Engineer: The binder covers a mostly helical surface of TniB from Burkholderiaceae, a hydrophobic patch bordered by lysines and arginines.

The target is: MKKNNAKAESSKDIRTAFIKFPHIVRILAALDRLYDYQCDNEDPEHIILLGESGVGKSTLVKRYARQHPRIEHDEYTEVPVLYMRIGPKPTRKALAQKSLEMLGDLLWFRGTEPQLTARFIGLLRTCRVRLVIVDEANHLVDGTGKKTLHTAADWFKCVIDDSKISYVFVGIPRVKRLLATNDQLRGRLREVIQIDRFSVANESAELEFRSALKNFKICMGDLPAIDISGATITRLFAFATDGRVRDICKLLARAVELAYAQPDPGLTDKVLAEAFRTVIYSGAPDNRNPFHETFNEMPLVKNDEPFAPEDH

The starting minibinder, 63 residues long, is: MDDNEETVNSYLFVFYMFLQYFDDDDELWELYQKYKDLNADDKEKIEKMKKDFFKWFKKFLKR

Here is the predicted structure of the unmutated complex.
């Protein structure tokens, strides 16, 4: 049997942009293995992709799906990658309805749960679906009772068994409860992949974070700017953003805006300090602002601070 | 990696990272699609990419 090499090459374009970020390359390679490796003689592989809020897991998988878009042929519609997001408190019927809606079934809202589920499995075949991505999968385990938790997981067990295609479950770490509550899912999941925040916890992580900041510096062009990829200031960025891509992007976008607003345009410590106070920690005391000279070099994890631990 | 290859990779990285924050921005996505296959030897197209990115970015900053 022959694999579709054209699809593997489209994922290669994404990897070129991330050549210095091995964890992203590893995730894309895993998605490609699931997408390309369809063999009649083997059971499909499945993975769980975990990451805390703000680390870019959803965007990564959404962009992967966009690289393998819906294709309208004369005789059928091809949906090589199906992306779906789970809503809160899912029932078996709601999951079946959402799955059909995302496949483009115009009658997704009509029928009993068994009818909807059978139609979904049939449409997976006729649309030639190769990979299903289930985002916000934490809602599968966020039930109010034990029976609710088992019902949603049981639906996916049945769909995985009957569809014979690969699944990717994406969510925050508590999605691991799918593994604890369903032995058959645990046996089917080939690997659990964690997306970590950027950090300065060790030399390899620090070099990765500095490389990311260097990319942002290069994109500032002719704007005079301090070297945000230097070792000392990268550690300050770790405090200011908790290494989260969302916060890094928010901080740098506002800082560049403020830098251009200066009478003498430039990205300085003072500009970064103001950007931090504007978009990360409104009202931050000077000794809790990483870009202020009096910063006390302690994590911003107190109550009411940006990175206070969540009790979930 | 030469300076032009590093520049292309840096811009594509930043496009992708901003798309994680502005994931519904179709203009930014189209910019990424336009330049994702950019050959580092094409200096004229590299400069066009930079101009297009900053044009988008300035519009975004002005709200």
């Amino acid at each position: 049997m022959k694999k579709n090499n054209a699809k593997a090459e489209s994922s290669k374009d994404i990897r070129t942009a991330f050549i210095k970020f091995p964890h992203i390359v590893r995730i894309l390679a895993a998605l490609d293995r699931l997408y390309d490796y369809q063999c009649d003689n083997e059971d499909p592989e499945h993975i769980i992709l975990l990451g805390e809020s703000g680390v870019g897991k959803s965007t990564l998988v959404k962009r992967y799906a966009r690289q393998h878009p819906r294709i309208e042929h004369d005789e059928y519609t091809e949906v090589p990658v199906l992306y779906m997001r789970i809503g809160p408190k899912p029932t078996r019927k709601a999951l079946a309805q959402k799955s059909l809606e995302m496949l483009g079934d115009l009658l997704w809202f009509r029928g009993t749960e068994p009818q909807l589920t059978a139609r979904f499995i049939g449409l997976l075949r006729t649309c030639r679906v190769r990979l299903v991505i289930v985002d916000e999968a934490n809602h599968l385990v966020d039930g109010t009772g034990k029976k609710t938790l088992h019902t949603a997981a049981d639906w996916f067990k049945c769909v995985i068994d009957d569809s014979k295609i690969s699944y990717v479950f994406v969510g925050i770490p508590r999605v691991k409860r799918l593994l604890a509550t369903n032995d058959q899912l645990r046996g089917r999941l080939r690997e659990v992949i964690q997306i970590d925040r950027f950090s300065v916890a060790n030399e390899s992580a620090e070099l990765e974070f500095r490389s990311a900041l260097k990319n942002f510096k290069i994109c500032m062009g002719d704007l005079p700017a301090i070297d945000i990829s230097g070792a000392t200031i990268t550690r300050l960025f770790a405090f200011a953003t908790d290494g989260r891509v969302r916060d890094i992007c928010k901080l740098l976008a506002r800082a560049v805006e403020l830098a251009y607003a200066q009478p003498d345009p430039g990205l300085t410590d003072k500009v970064l300090a103001e950007a931090f106070r504007t978009v990360i920690y409104s009202g931050a005391p000077d000794n809790r602002n990483p870009f202020h000279e009096t910063f006390n070099e302690m994590p911003l994890v107190k109550n009411d601070e940006p990175f206070a631990p969540e009790d979930h | 990696m030469d300076d032009n290859e590093e520049t292309v990779n840096s811009y594509l990285f930043v496009f992708y990272m901003f798309l994680q924050y502005f994931d519904d921005d179709d203009e930014l996505w189209e910019l990424y699609q336009k330049y994702k296959d950019l050959n580092a030897d094409d200096k004229e197209k590299i400069e066009k990419m930079k101009k297009d990115f900053f044009k988008w970015f300035k519009k975004f900053l002005k709200r």

How do they fit together?

Analyst: The binder's first helix lies across target Phe18, Phe216, Cys219 and Val245. Its second helix meets target Arg63 and Arg66, and its third covers target Met220, Ala253 and Val256. Every structure and outcome here is a computed prediction, with no laboratory measurement behind it.

Engineer: The first step is Tyr11Ile+Leu19Val+Phe60Met. The original residues rest on target Cys219, Arg63 and Ala253, respectively. Is affinity left intact?

Analyst: No, predicted affinity drops sharply. Each replacement keeps its partner, but binder Phe18 loses target Ala253. The smaller side chains may fill the interface less well, though no single edit can be blamed. The starting design remains the running best.

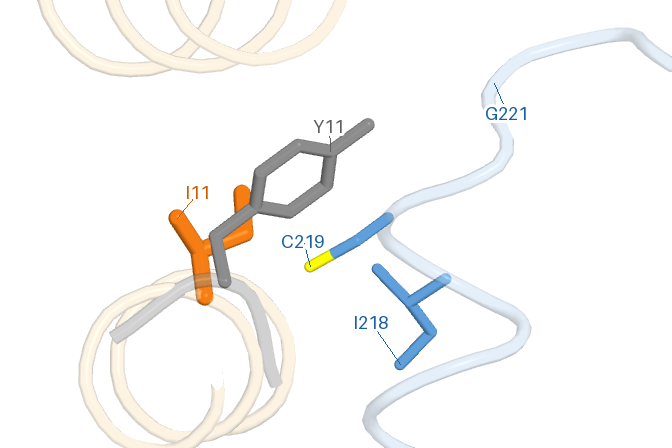
Tyr11Ile beside target Ile218 and Cys219, with the old side chain gray, the new one orange and target residues blue. The close-ups each come from a single predicted structure, whose polar contacts are dashed; the text follows the consensus of the predictions, so the two can differ.

Engineer: Binder Ser10, in the first helix, hydrogen-bonds to target Asn215 and touches Ile218. What happens to binding with Ser10Ala?

Analyst: It likely goes up, and the edit is kept. The binder shifts, and Ala10 lies against both target residues without the hydrogen bond. Alanine favors helices and is easier to bury than serine, which may outweigh that loss.

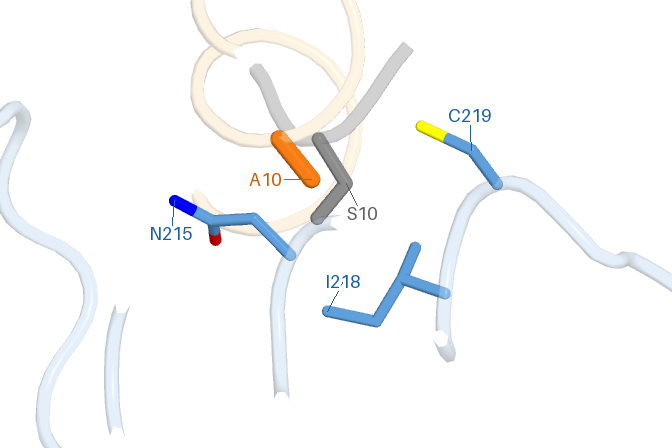
Ser10Ala with target Asn215, Ile218 and Cys219.

Engineer: Further along, the backbone of binder Gln20 now hydrogen-bonds to target Thr59. How does Gln20Phe stack up against the running best?

Analyst: Roughly level in predicted binding, so it is not adopted. The backbone bond stays, and the ring reaches target Ile24, Gly56, Thr59 and Leu60. That added contact brings no evident benefit.

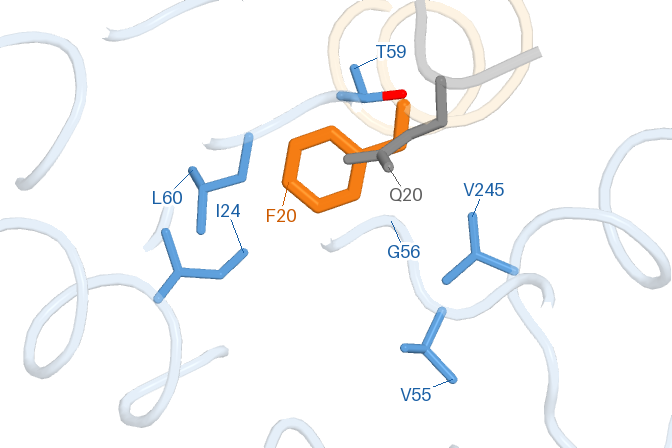
Gln20Phe among target Ile24, Gly56, Thr59 and Leu60.

Engineer: Next is Gln20Ala+Lys36Glu+Lys58Phe. Binder Gln20 has that backbone bond, Lys36 in the second helix grazes target Gln67, and Lys58 in the third has no lasting partner. What does this do to binding?

Analyst: It strengthens predicted binding, and all three edits carry forward. Ala20 only brushes target Gly56 and Thr59. Glu36 forms a salt bridge with target Arg63 and a hydrogen bond to Gln67, while Phe58 meets target Tyr260. Charge pairing and aromatic packing are both plausible contributors, but the binder also shifts, and the credit cannot be divided.

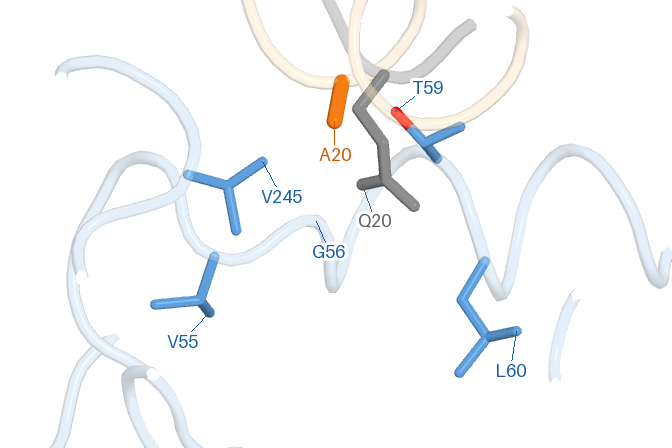
Gln20Ala near target Gly56 and Thr59.

Engineer: Binder Met17, in the first helix, sits against target Phe198, Phe216 and Val245. How does Met17Gln affect recognition of the target?

Analyst: Recognition is predicted to suffer, so methionine stays. Gln17 still touches target Phe216 and Val245 but loses Phe198. A polar amide probably pays for shedding water among these hydrophobic neighbors.

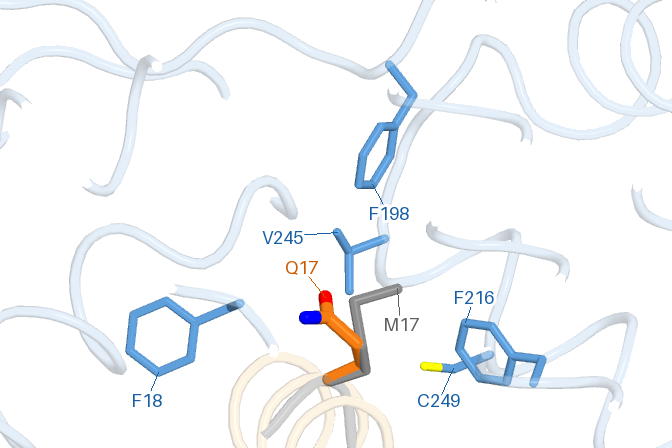
Met17Gln with target Phe198, Phe216 and Val245.

Engineer: Early in that helix, binder Glu6 forms a salt bridge with target Lys214 and leans on Ile218. Does Glu6Leu leave affinity intact?

Analyst: No, computed affinity drops, and the edit is discarded. Leu6 finds no stable contact. It cannot pair with the lysine's charge, and apparently offers no packing in exchange.

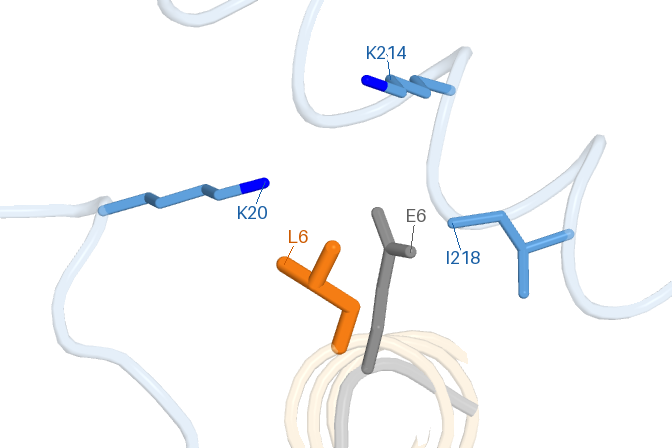
Glu6Leu near target Lys214 and Ile218.

Engineer: Binder Tyr16, also in the first helix, touches target Phe18, Thr59 and Leu60, and hydrogen-bonds to that leucine's backbone. What happens to binding with Tyr16Met?

Analyst: It likely goes up, making this the running best. Met16 gives up the hydrogen bond, keeps those neighbors and adds target Arg63. Elsewhere, binder Asn9 reaches target Thr16, and binder Asp23 pairs with target Arg85. A flexible side chain may settle here more easily than a rigid ring.

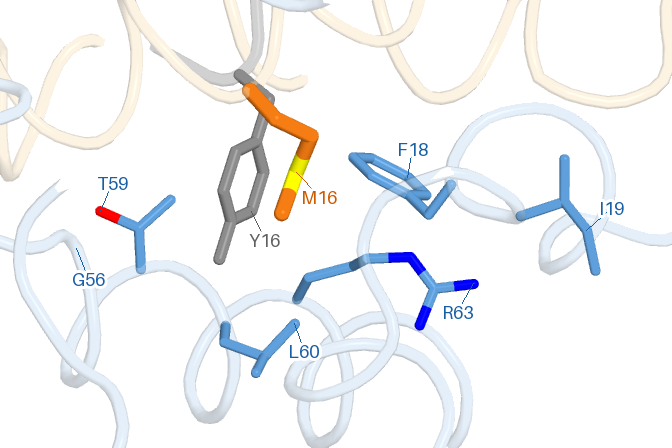
Tyr16Met among target Phe18, Thr59, Leu60 and Arg63.

Engineer: Now Phe18Tyr+Gln33Glu+Phe54His, one edit in each helix. The binder's own Phe18 contacts target Phe216, Cys249 and Ala253, its Gln33 skims target Arg66, and its Phe54 rests on target Met220. How does this compare with the running best?

Analyst: Predicted binding is about level, and none of the edits is kept. Tyr18 retains the packing and hydrogen-bonds to the backbone of target Cys249. Glu33 forms a salt bridge with target Arg66, and His54 trades target Met220 for a hydrogen bond to the Cys219 backbone. Gains and losses may cancel, or each may be small.

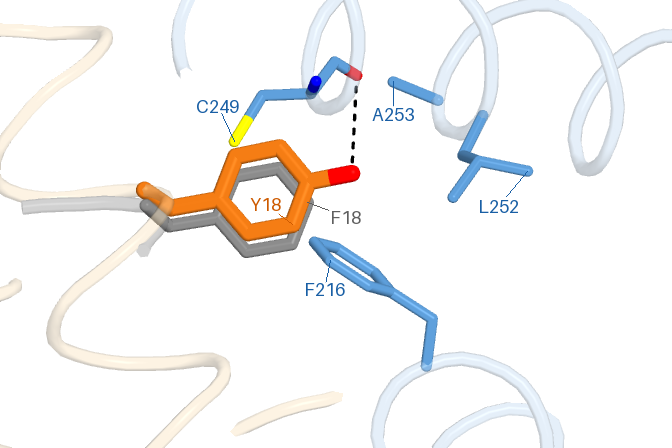
Phe18Tyr beside target Phe216, Cys249 and Ala253.

Engineer: Binder Met17 now touches target Cys249 as well as Phe198, Phe216 and Val245. What does Met17Gln do in this setting?

Analyst: It greatly weakens modelled binding and is set aside. Gln17 loses target Phe198 and Cys249, which again suggests that this pocket needs a nonpolar occupant.

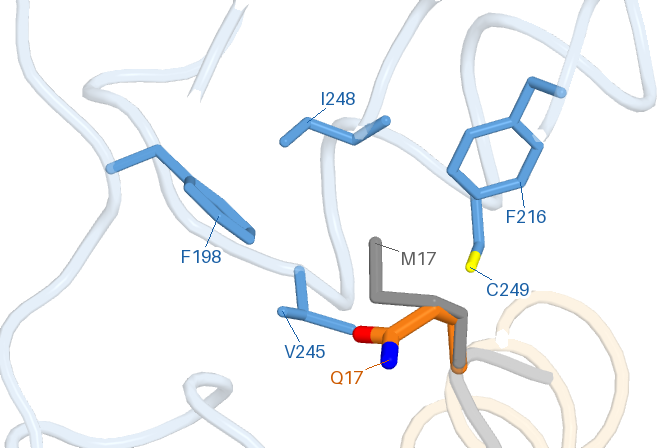
Met17Gln among target Phe198, Phe216, Val245 and Cys249.

Engineer: One helical turn away, binder Phe13 spans target Phe18, Phe21, Ala212 and Asn215. I wonder how Phe13Asn affects recognition.

Analyst: Recognition suffers in the prediction, so the ring stays. Asn13 keeps only target Asn215. It is probably too short and polar to engage the target's aromatic side chains.

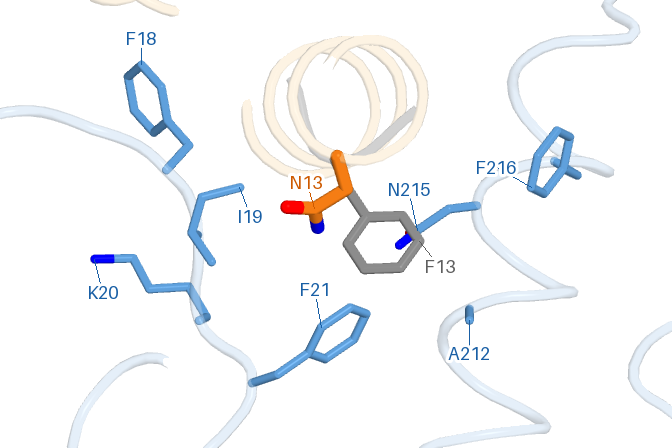
Phe13Asn with target Phe18, Phe21, Ala212 and Asn215.

Engineer: Binder Tyr11 lies on target Cys219. Does affinity survive Tyr11Met?

Analyst: No, predicted affinity falls steeply, and tyrosine is retained. Met11 touches the same cysteine, so the contacts don't explain the result. The earlier loss involving isoleucine also fits a preference for tyrosine, though other edits accompany that one.

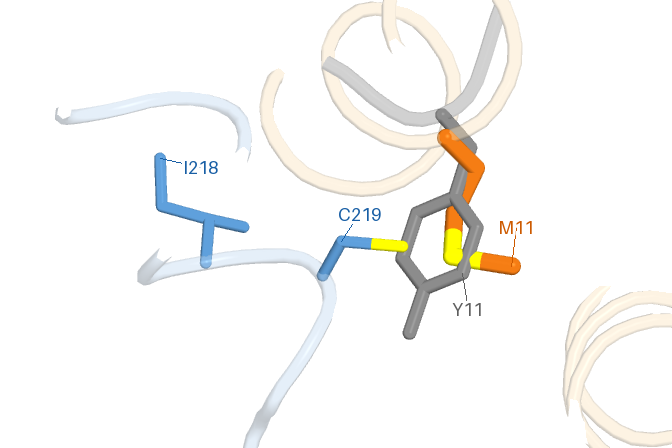
Tyr11Met beside target Ile218 and Cys219.

Engineer: Binder Glu6 still pairs with target Lys214 and touches Ile218. What happens with Glu6Leu now that binder Met16 is present?

Analyst: Binding likely goes far down, and the edit is rejected. The variant cannot be placed reliably on the target, so its contacts are unknown. Losing the salt bridge is a reasonable explanation for both steps at this position.

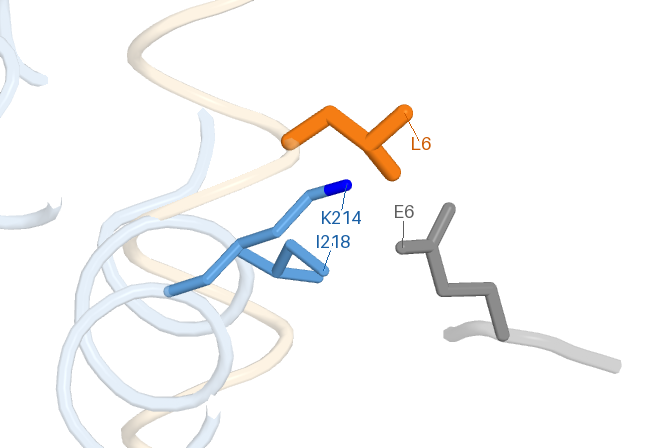
Glu6Leu near target Lys214 and Ile218, with the variant laid onto the earlier design's pose.

Engineer: Next comes Met17Gln+Gln33Glu+Leu61Ile. Binder Met17 fills its hydrophobic pocket, Gln33 grazes target Arg66, and Leu61 in the third helix touches target Ala253 and Glu257. Where does this stand against the running best?

Analyst: Far behind in predicted binding, so nothing carries forward. Gln17 again loses target Phe198 and Cys249, Glu33 pairs with target Arg66, and Ile61 loses target Ala253. Met17Gln alone is very costly in this background, so it could account for the result. The effects of the other edits remain unresolved.

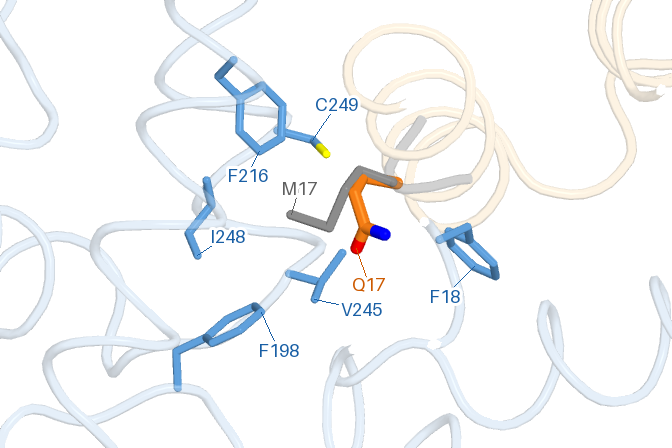
Met17Gln surrounded by target Phe198, Phe216, Val245 and Cys249.

Engineer: Binder Val14, midway along the first helix, nestles against target Asn215, Phe216 and Cys219. What does Val14Met do to binding?

Analyst: It is expected to weaken binding severely, so valine stays. Met14 keeps the same partners, but binder Met17 and Phe18 both lose target Phe216. The longer side chain seems to crowd its neighbors off that ring.

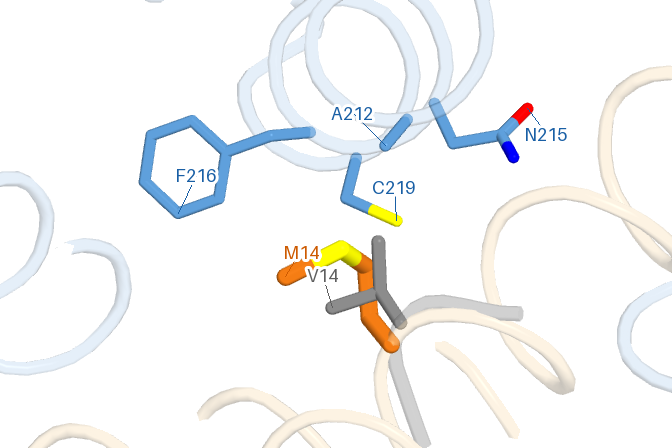
Val14Met against target Asn215, Phe216 and Cys219.

Engineer: Binder Asp23, in the loop after the first helix, forms salt bridges with target Lys62 and Arg85. What is the effect of Asp23Gly on recognition?

Analyst: Predicted recognition suffers badly, and the edit is dropped. No trustworthy arrangement of the complex emerges, so any reason is tentative. Glycine removes the negative charge and may also loosen the loop.

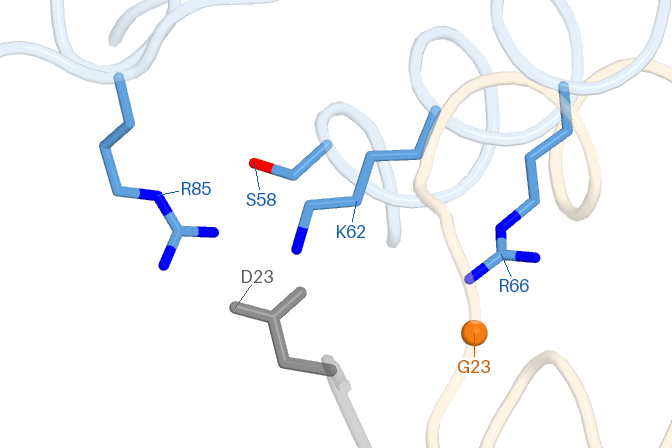
Asp23Gly near target Lys62 and Arg85, with the variant superimposed on the earlier design's pose.

Engineer: Binder Ala20 hydrogen-bonds through its backbone to target Thr59. Does Ala20Pro leave affinity intact?

Analyst: No, computed affinity drops a long way, and alanine stays. Pro20 keeps that bond and touches target Gly56, but the binder shifts. Its Asn9 loses target Thr16 and Ala17, and its Met16 loses target Phe18. Since glutamine, phenylalanine and alanine are all accommodated here, the likely trouble is proline distorting the helix.

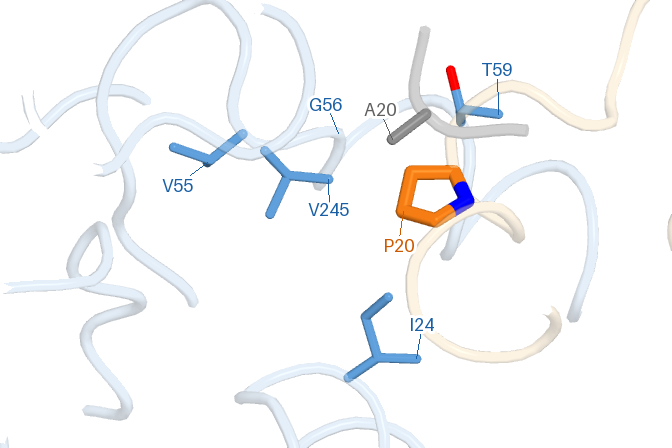
Ala20Pro beside target Gly56 and Thr59.

Engineer: Which design comes out best overall?

Analyst: The one carrying Ser10Ala+Tyr16Met+Gln20Ala+Lys36Glu+Lys58Phe. Its predicted binding is far better than the starting design's, and its interface is modelled with confidence.

Its sequence is: MDDNEETVNAYLFVFMMFLAYFDDDDELWELYQKYEDLNADDKEKIEKMKKDFFKWFFKFLKR

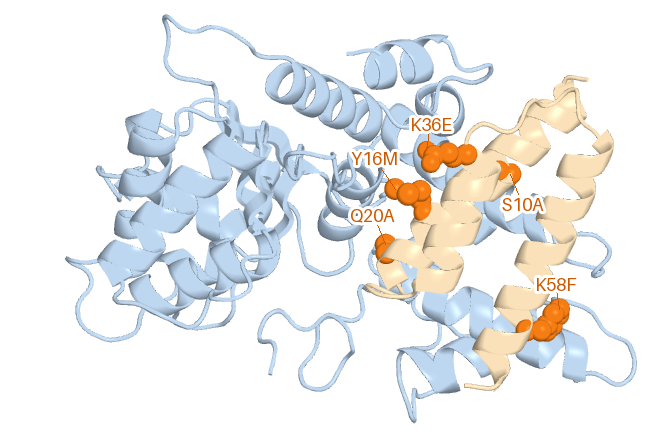
The whole final complex, with the target pale blue, the binder pale orange and side chains that differ from the start as orange spheres.

Engineer: So what does this target want from a binder?

Analyst: The predictions favor a first helix with a closely fitted hydrophobic face. That means binder Phe13 against target Phe18 and Phe21, a compact Val14 beside target Phe216, and a nonpolar Met17 reaching target Phe198. On the same binder helix, they prefer alanine to serine at 10, methionine to tyrosine at 16, and tyrosine at 11.

Around that core, they favor acidic side chains facing the basic rim: binder Glu6 at target Lys214, and binder Asp23 at target Lys62 and Arg85. Binder Glu36 at target Arg63 and binder Phe58 at target Tyr260 look useful too, though they are supported only as a set with Ala20.

They argue against polar amides at binder positions 13 and 17, extra length at 14, proline at 20, and removing the acids at 6 and 23. Added contacts alone do not guarantee better predicted binding, and a hydrogen bond can be worth giving up for a side chain that seems to fit better.